Side-chain changes in a minibinder against FabZ

An arginine on a loop of FabZ, the bacterial 3-hydroxyacyl-[acyl-carrier-protein] dehydratase, offers a binder both a positive charge and a long side chain to lie against. The site also includes a helix bearing a glutamate and a lysine, several hydrophobic residues, and a strand.

Target sequence: METVFDINEIMKILPHRYPFLLVDRIVEYVAGERIVGIKNVSINEPFFQGHFPGHPVMPGVLIVEAMAQVGGIYAYVTLGDEVRDKVCYFASIDNVKFRKPVVPGDQLRIEVTISGCKRGIWCFSARATVNGKLVTEAELKATFADKEKL

Starting 92-residue minibinder: GKSKNELFKEFAKDAERMGKKFLKKYNGYINRKLVEEFAKEIAEYAKKKYGLDVNADIKLVKDKDGRDIFLIIIFSDEVPMPAFLHLKVRHN

The predicted pose of the binder on its target:
């Protein structure tokens, strides 16, 4: 599996940092179409302390957050100046399905396809797989805003 | 004075124009060697005009139609966000 953006490059693109930066690397970038990111799920992650003692399961909302981060990388790389120095915020999260639990040792492959952009709102279709099996899917709408105006 | 980040934004706009001019000069018939030379020109320009120390990474990617794009990632430790140039390659 070939790396398009490693973690050091991702940290130059996304403002997120530990413990909220979830994307380990980008393995595909197709301009105008899709991006694929990798999240390695490890027992050492801080959310496993409370979710759940004796039963480590990655919170579904964090899988959706990882999907948004992959989509954000696509948007920053593709749009450049339009979103430079802006922060990505959810406008909506729709049609979320959690099909299988995600546990320590799993590798999430997160594929995000771009379905459109209208008046500064980006629409993404996201699918997360583990070993080729679908575990989560969602539709995301996101906007970019100036940090100083929030 | 303007901040380093404000200067980098101005530089990024100049770099975009330079990229378009570069593509026009070669009618889109570019290769890695030409793009590497262009990236050096970009870095020299950033230093000369804006006093910015930048580096460039060059990646070969595809667009949705399967055409080659040189993606130039221009970054500096002095600013939080890189600039991105997409240089579409013409093969025919």
């Amino acid at each position: 599996m070939e790396t398009v953006f490693d973690i050091n490059e991702i940290m130059k693109i996304l403002p997120h940092r530990y413990p909220f930066l979830l994307v380990d690397r980008i393995v595909e970038y197709v301009a105008g179409e899709r991006i694929v990111g990798i999240k390695n799920v490890s027992i050492n992650e801080p959310f496993f302390q409370g979710h759940f003692p004796g039963h480590p399961v990655m919170p579904g909302v964090l899988i959706v957050e990882a999907m948004a981060q992959v989509g954000g990388i696509y948007a920053y790389v593709t749009l450049g100046d339009e979103v430079r120095d802006k922060v990505c915020y959810f406008a909506s999260i729709d049609n979320v399905k959690f099909r299988k639990p995600v546990v320590p040792g799993d590798q999430l492959r997160i594929e995000v396809t771009i379905s459109g952009c209208k008046r500064g709102i980006w629409c993404f279709s996201a699918r997360a797989t583990v070993n080729g099996k679908l575990v989560t899917e969602a539709e995301l709408k996101a906007t970019f805003a100036d940090k100083e105006k929030l | 004075g303007k901040s380093k980040n404000e200067l980098f934004k101005e530089f990024a706009k100049d770099a975009e124009r330079m990229g378009k001019k570069f593509l026009k000069k070669y009618n889109g018939y570019i290769n890695r060697k030409l793009v590497e030379e262009f990236a050096k020109e970009i870095a020299e320009y950033a230093k000369k005009k804006y006093g910015l120390d930048v580096n460039a990474d060059i990646k070969l990617v595809k667009d949705k139609d399967g055409r080659d794009i040189f993606l130039i990632i221009i970054f500096s430790d002095e600013v939080p966000m890189p600039a991105f140039l997409h240089l579409k390659v013409r093969h025919n």

Every structure here was predicted, and every gain or loss in binding was a computational model's judgment rather than a measurement. Each step altered the best design so far, called the reference.

The first step, P82R, gave a predicted loss. Proline in this binder loop lay against target K12. Arginine kept that contact and added a hydrogen bond to the K12 backbone, but elsewhere binder N5 lost its hydrogen bond to target D85. The loop may have benefited from proline's rigidity, and the starting design remained the reference.

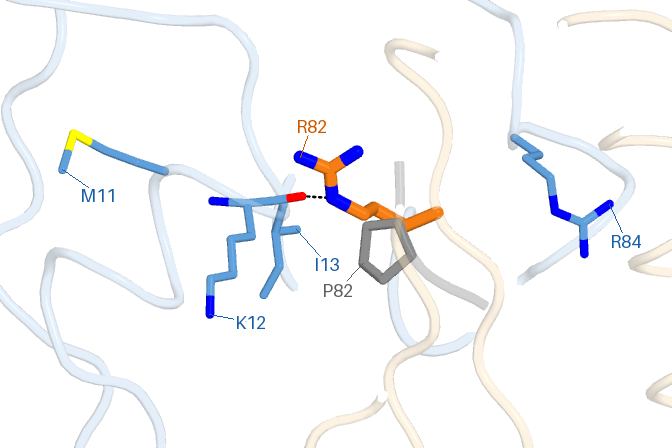
P82R near target K12, I13 and R84, with the old side chain gray, the new one orange and target residues blue. Dashes in these pictures mark polar contacts in a single prediction; the description keeps to bonds found in a majority of the models.

K59R with F84L produced a large predicted loss. On the binder's first strand, K59 had formed a salt bridge with target E9 and a hydrogen bond to the backbone of target V4. On the third strand, F84 had rested against target I13, Y76 and V77. The variant could not be placed reliably, so neither change could be singled out, and both were dropped.

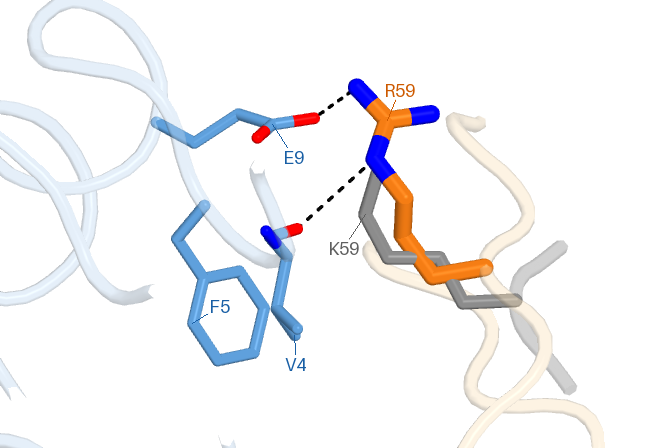
K59R with target V4, F5 and E9.

Combining D63R and A83G led to a large predicted loss. Binder D63, on the first strand, had only grazed target V30 and A31, as A83, on the third, had grazed target R84. Such faint contacts did not explain the result, and no dependable complex emerged. Glycine may have loosened its strand, or the charge reversal may have been unfavorable.

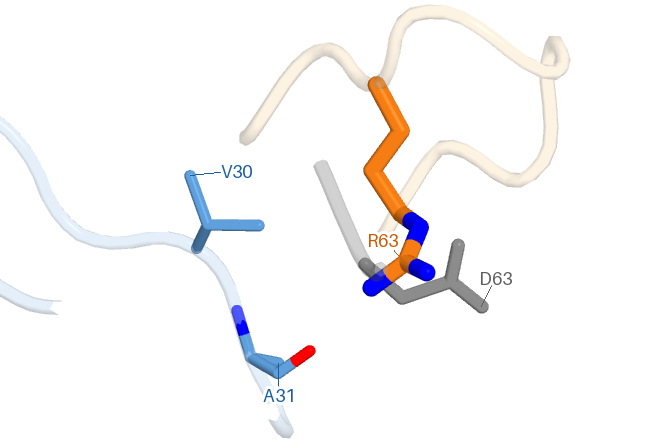
D63R, laid onto the earlier design's pose, near target V30 and A31.

F8Y left predicted binding essentially unchanged and was not kept. Either ring, projecting from the binder's first helix, lay against target R84, and the added hydroxyl apparently found no useful partner.

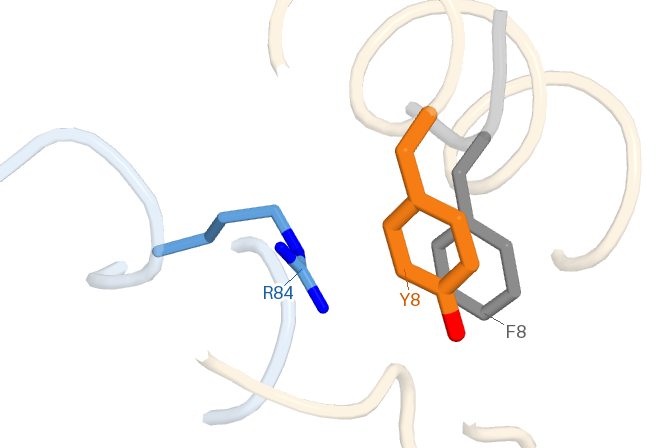
F8Y beside target R84.

F75L was also neutral in the prediction. Leucine on the binder's second strand met target K12 as phenylalanine had, suggesting that this contact did not require a ring. The reference retained F75.

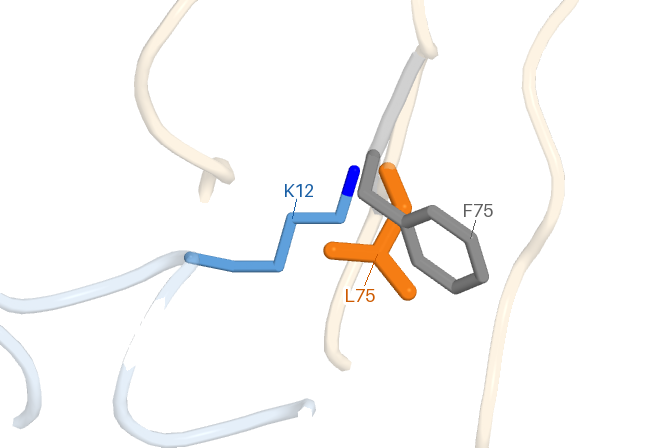
F75L beside target K12.

A large predicted loss followed K59L. Leucine could supply neither the charge that paired with target E9 nor the side-chain hydrogen bond to target V4. The model found no trustworthy arrangement of the two proteins, so this explanation was an inference from lysine's contacts.

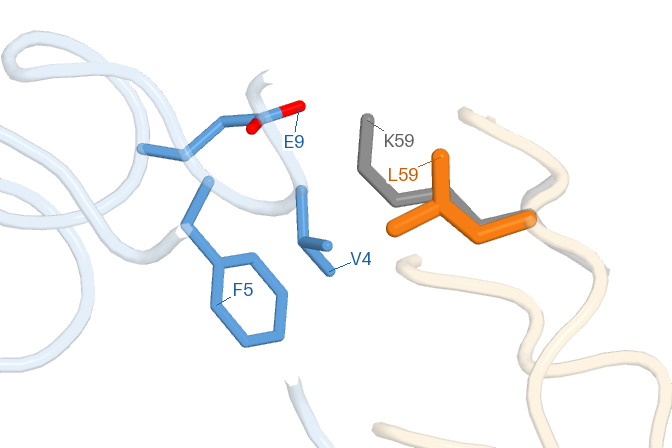
K59L with target V4, F5 and E9.

Together, F8L and K9E brought a predicted loss. Both sat on the binder's first helix, where leucine still touched target R84. Glutamate, however, replaced a salt bridge to target D85 with two neighboring negative charges, and binder N5 lost its hydrogen bond to that aspartate. Repulsion was a plausible cause, although the changes were not tested separately.

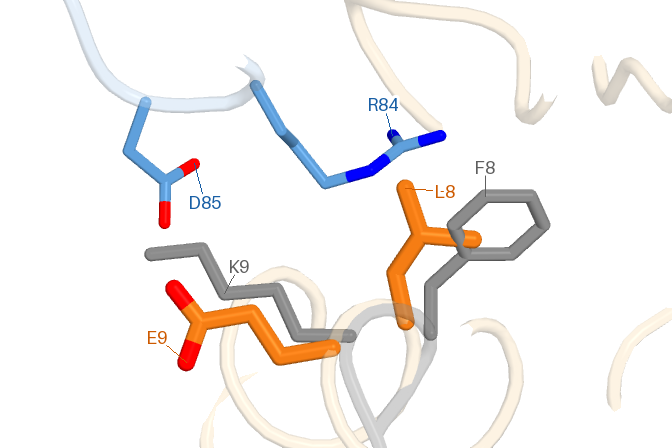
F8L and K9E near target R84 and D85.

I73L with M81F yielded a large predicted gain and became the new reference. On the binder's second strand, position 73 shifted its contact from target F5 to E9. In the loop, M81 had touched target I13, Y76 and R84, whereas F81 lay against R84 and D85 and gave up a backbone hydrogen bond to R84.

The surroundings adjusted too. Binder E16 escaped the like charge of target D81 and formed a salt bridge with target R84, while binder L71 reached target Y29 and binder F84 reached target F5. The gain may have come from this broader resettling, and it belonged to the pair of changes.

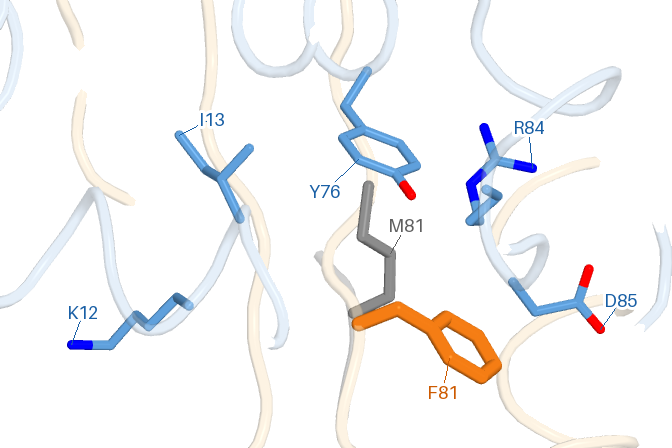
M81F among target I13, Y76, R84 and D85.

Against the new reference, D63N with F84V showed a large predicted loss. Asparagine touched target A31 just as aspartate did. Binder F84 had spanned target F5, I13, Y76 and V77, but valine reached only V77, and the salt bridge from binder E16 disappeared. Reduced hydrophobic coverage seemed the likelier cause, though D63N could have contributed.

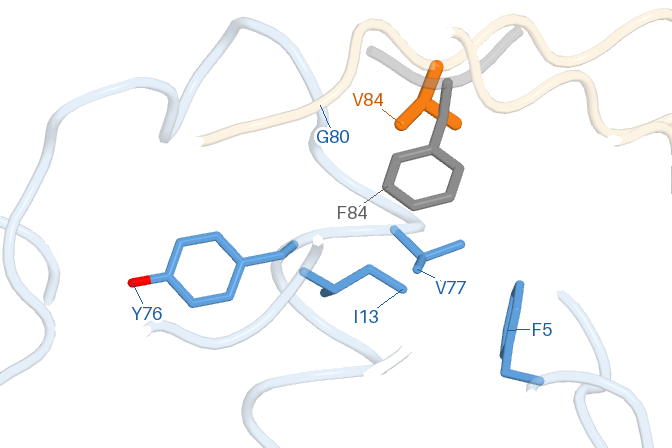
F84V with target F5, I13, Y76 and V77.

K9M made no appreciable difference to predicted binding and was set aside. Methionine on the binder helix gave up the salt bridge to target D85 but lay against both target R84 and D85. The added packing may have offset the lost charge pair.

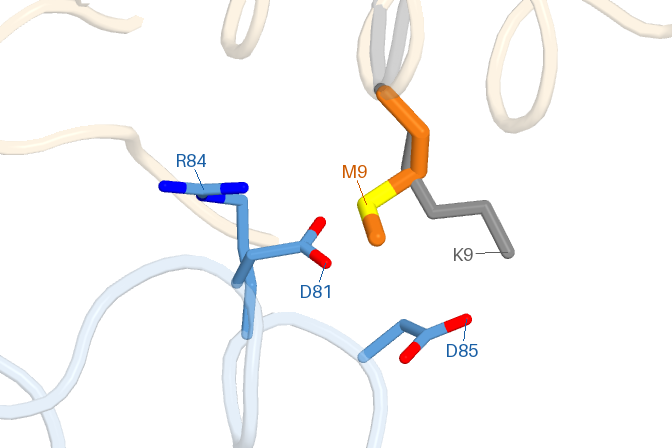
K9M near target D81, R84 and D85.

K59I caused a large predicted loss. Isoleucine still touched target F5, but the salt bridge to target E9 and the hydrogen bond to target V4 were gone. As with leucine, a hydrocarbon side chain appeared to be a poor substitute for lysine's charged tip.

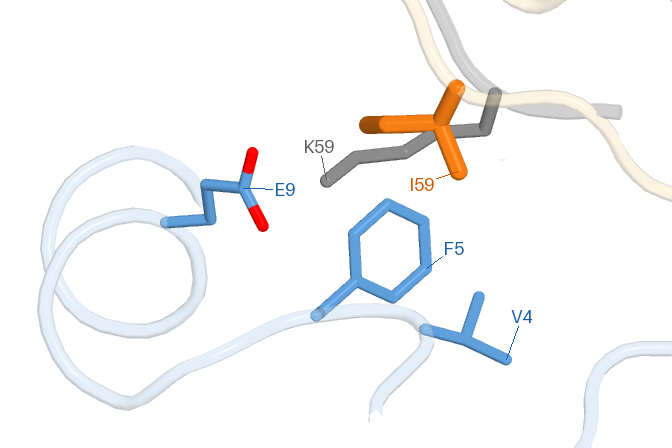
K59I with target V4, F5 and E9.

For L73N with F81H, the model predicted a large loss. Asparagine scarcely reached target E9, which leucine had pressed against. Histidine stayed against target R84 and D85, and its backbone gained a hydrogen bond to R84. Binder E16 lost its salt bridge, however, and binder F84 lost contact with target Y76. Making both positions more polar probably weakened the packing, though their shares were unknown.

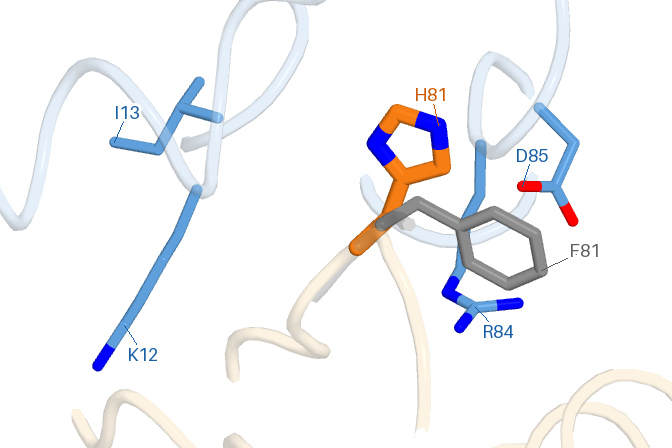
F81H near target K12, I13, R84 and D85.

F84W resulted in a large predicted loss. Despite its size, tryptophan touched target I13 and V77 without reaching F5 or Y76, and binder E16 again lost its salt bridge. The hydrophobic patch seemed to reward phenylalanine's shape more than sheer bulk.

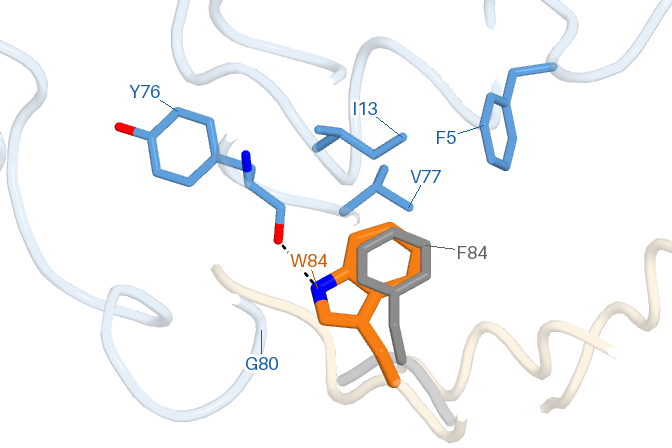
F84W with target F5, I13, Y76 and V77.

With A83K, predicted binding held level. Where alanine had only brushed target R84, lysine formed a salt bridge with target D81. Meanwhile the bridge between binder E16 and target R84 was lost, so one charge pair may simply have replaced another. The change was not carried forward.

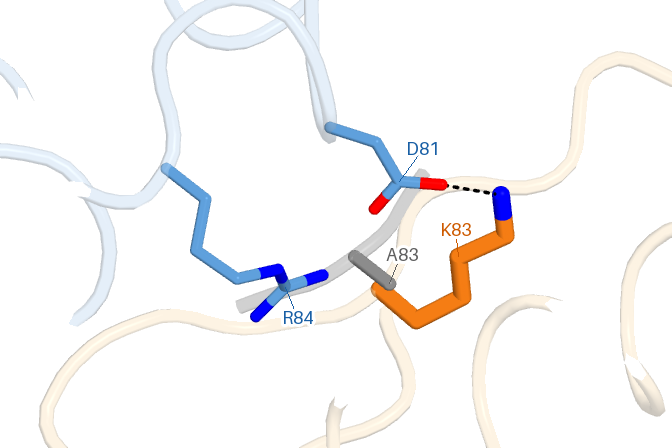
A83K near target D81 and R84.

Pairing L71K with P82Q incurred a large predicted loss. Binder L71, on the second strand, had nestled against target F5, Y29 and V77, and binder P82 against target K12 and I13. The variant's placement was too uncertain to read. A charge among hydrophobic neighbors and a more flexible loop were both possible causes.

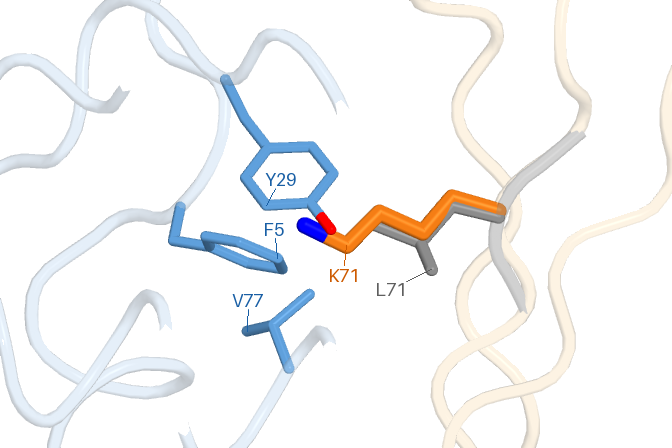
L71K, laid onto the earlier design's pose, near target F5, Y29 and V77.

K59W came out as a large predicted loss. Tryptophan preserved the hydrogen bond to the target V4 backbone and touched target V4, F5 and E9, but it could not form the salt bridge. Alongside the leucine and isoleucine results, this suggested that charge mattered here. Arginine kept the charge but had been tried only with F84L, leaving its own suitability open.

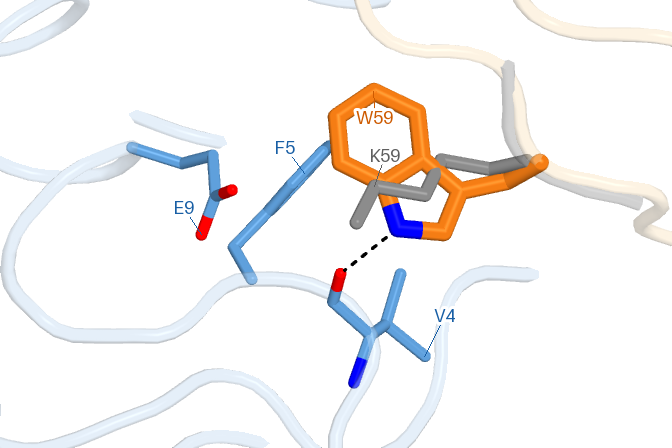
K59W with target V4, F5 and E9.

L73F delivered a predicted gain and was adopted. Leucine had touched only target E9, whereas phenylalanine reached target F5, E9, K12 and I13. Binder L71 lost its contacts with target F5 and Y29, but the new ring apparently more than compensated, plausibly by covering both hydrophobic side chains and the carbon stems of charged ones.

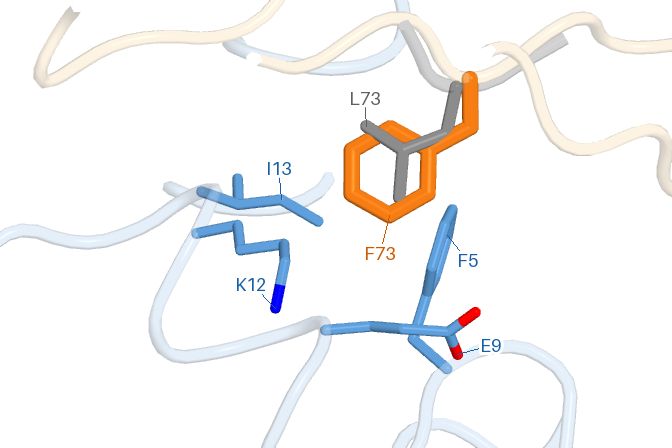
L73F among target F5, E9, K12 and I13.

The best design overall differed from the start by I73F and M81F, and showed a large predicted gain over it.

Final sequence: GKSKNELFKEFAKDAERMGKKFLKKYNGYINRKLVEEFAKEIAEYAKKKYGLDVNADIKLVKDKDGRDIFLIFIFSDEVPFPAFLHLKVRHN

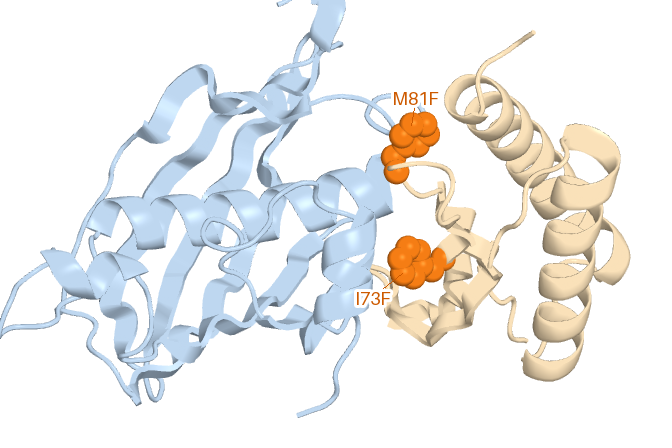
The final complex, with the target pale blue, the binder pale orange and the side chains changed by I73F and M81F as orange spheres.

Against this FabZ site, the predictions favored well-fitted aromatic rings beside a lysine anchor. Binder F84 covered target F5, I13, Y76 and V77, binder F73 spanned target F5, E9, K12 and I13, and binder K59 paired with target E9 and the V4 backbone. Binder F81, introduced only as part of a pair, lay along target R84 and D85. In support, binder E16 bridged to target R84, and the backbones of binder K62 and K64 hydrogen-bonded with target A31, though these positions were never varied.

The predictions also favored keeping proline at binder position 82 and, less directly, a hydrophobic residue at 71. They tolerated F8Y, K9M, F75L and A83K without rewarding them. They disfavored uncharged replacements for binder K59 and tryptophan at 84. On the weaker evidence of paired changes, they also argued against smaller side chains at 84, polar ones at 73 and 81, D63R combined with A83G, and a negative charge facing target D85.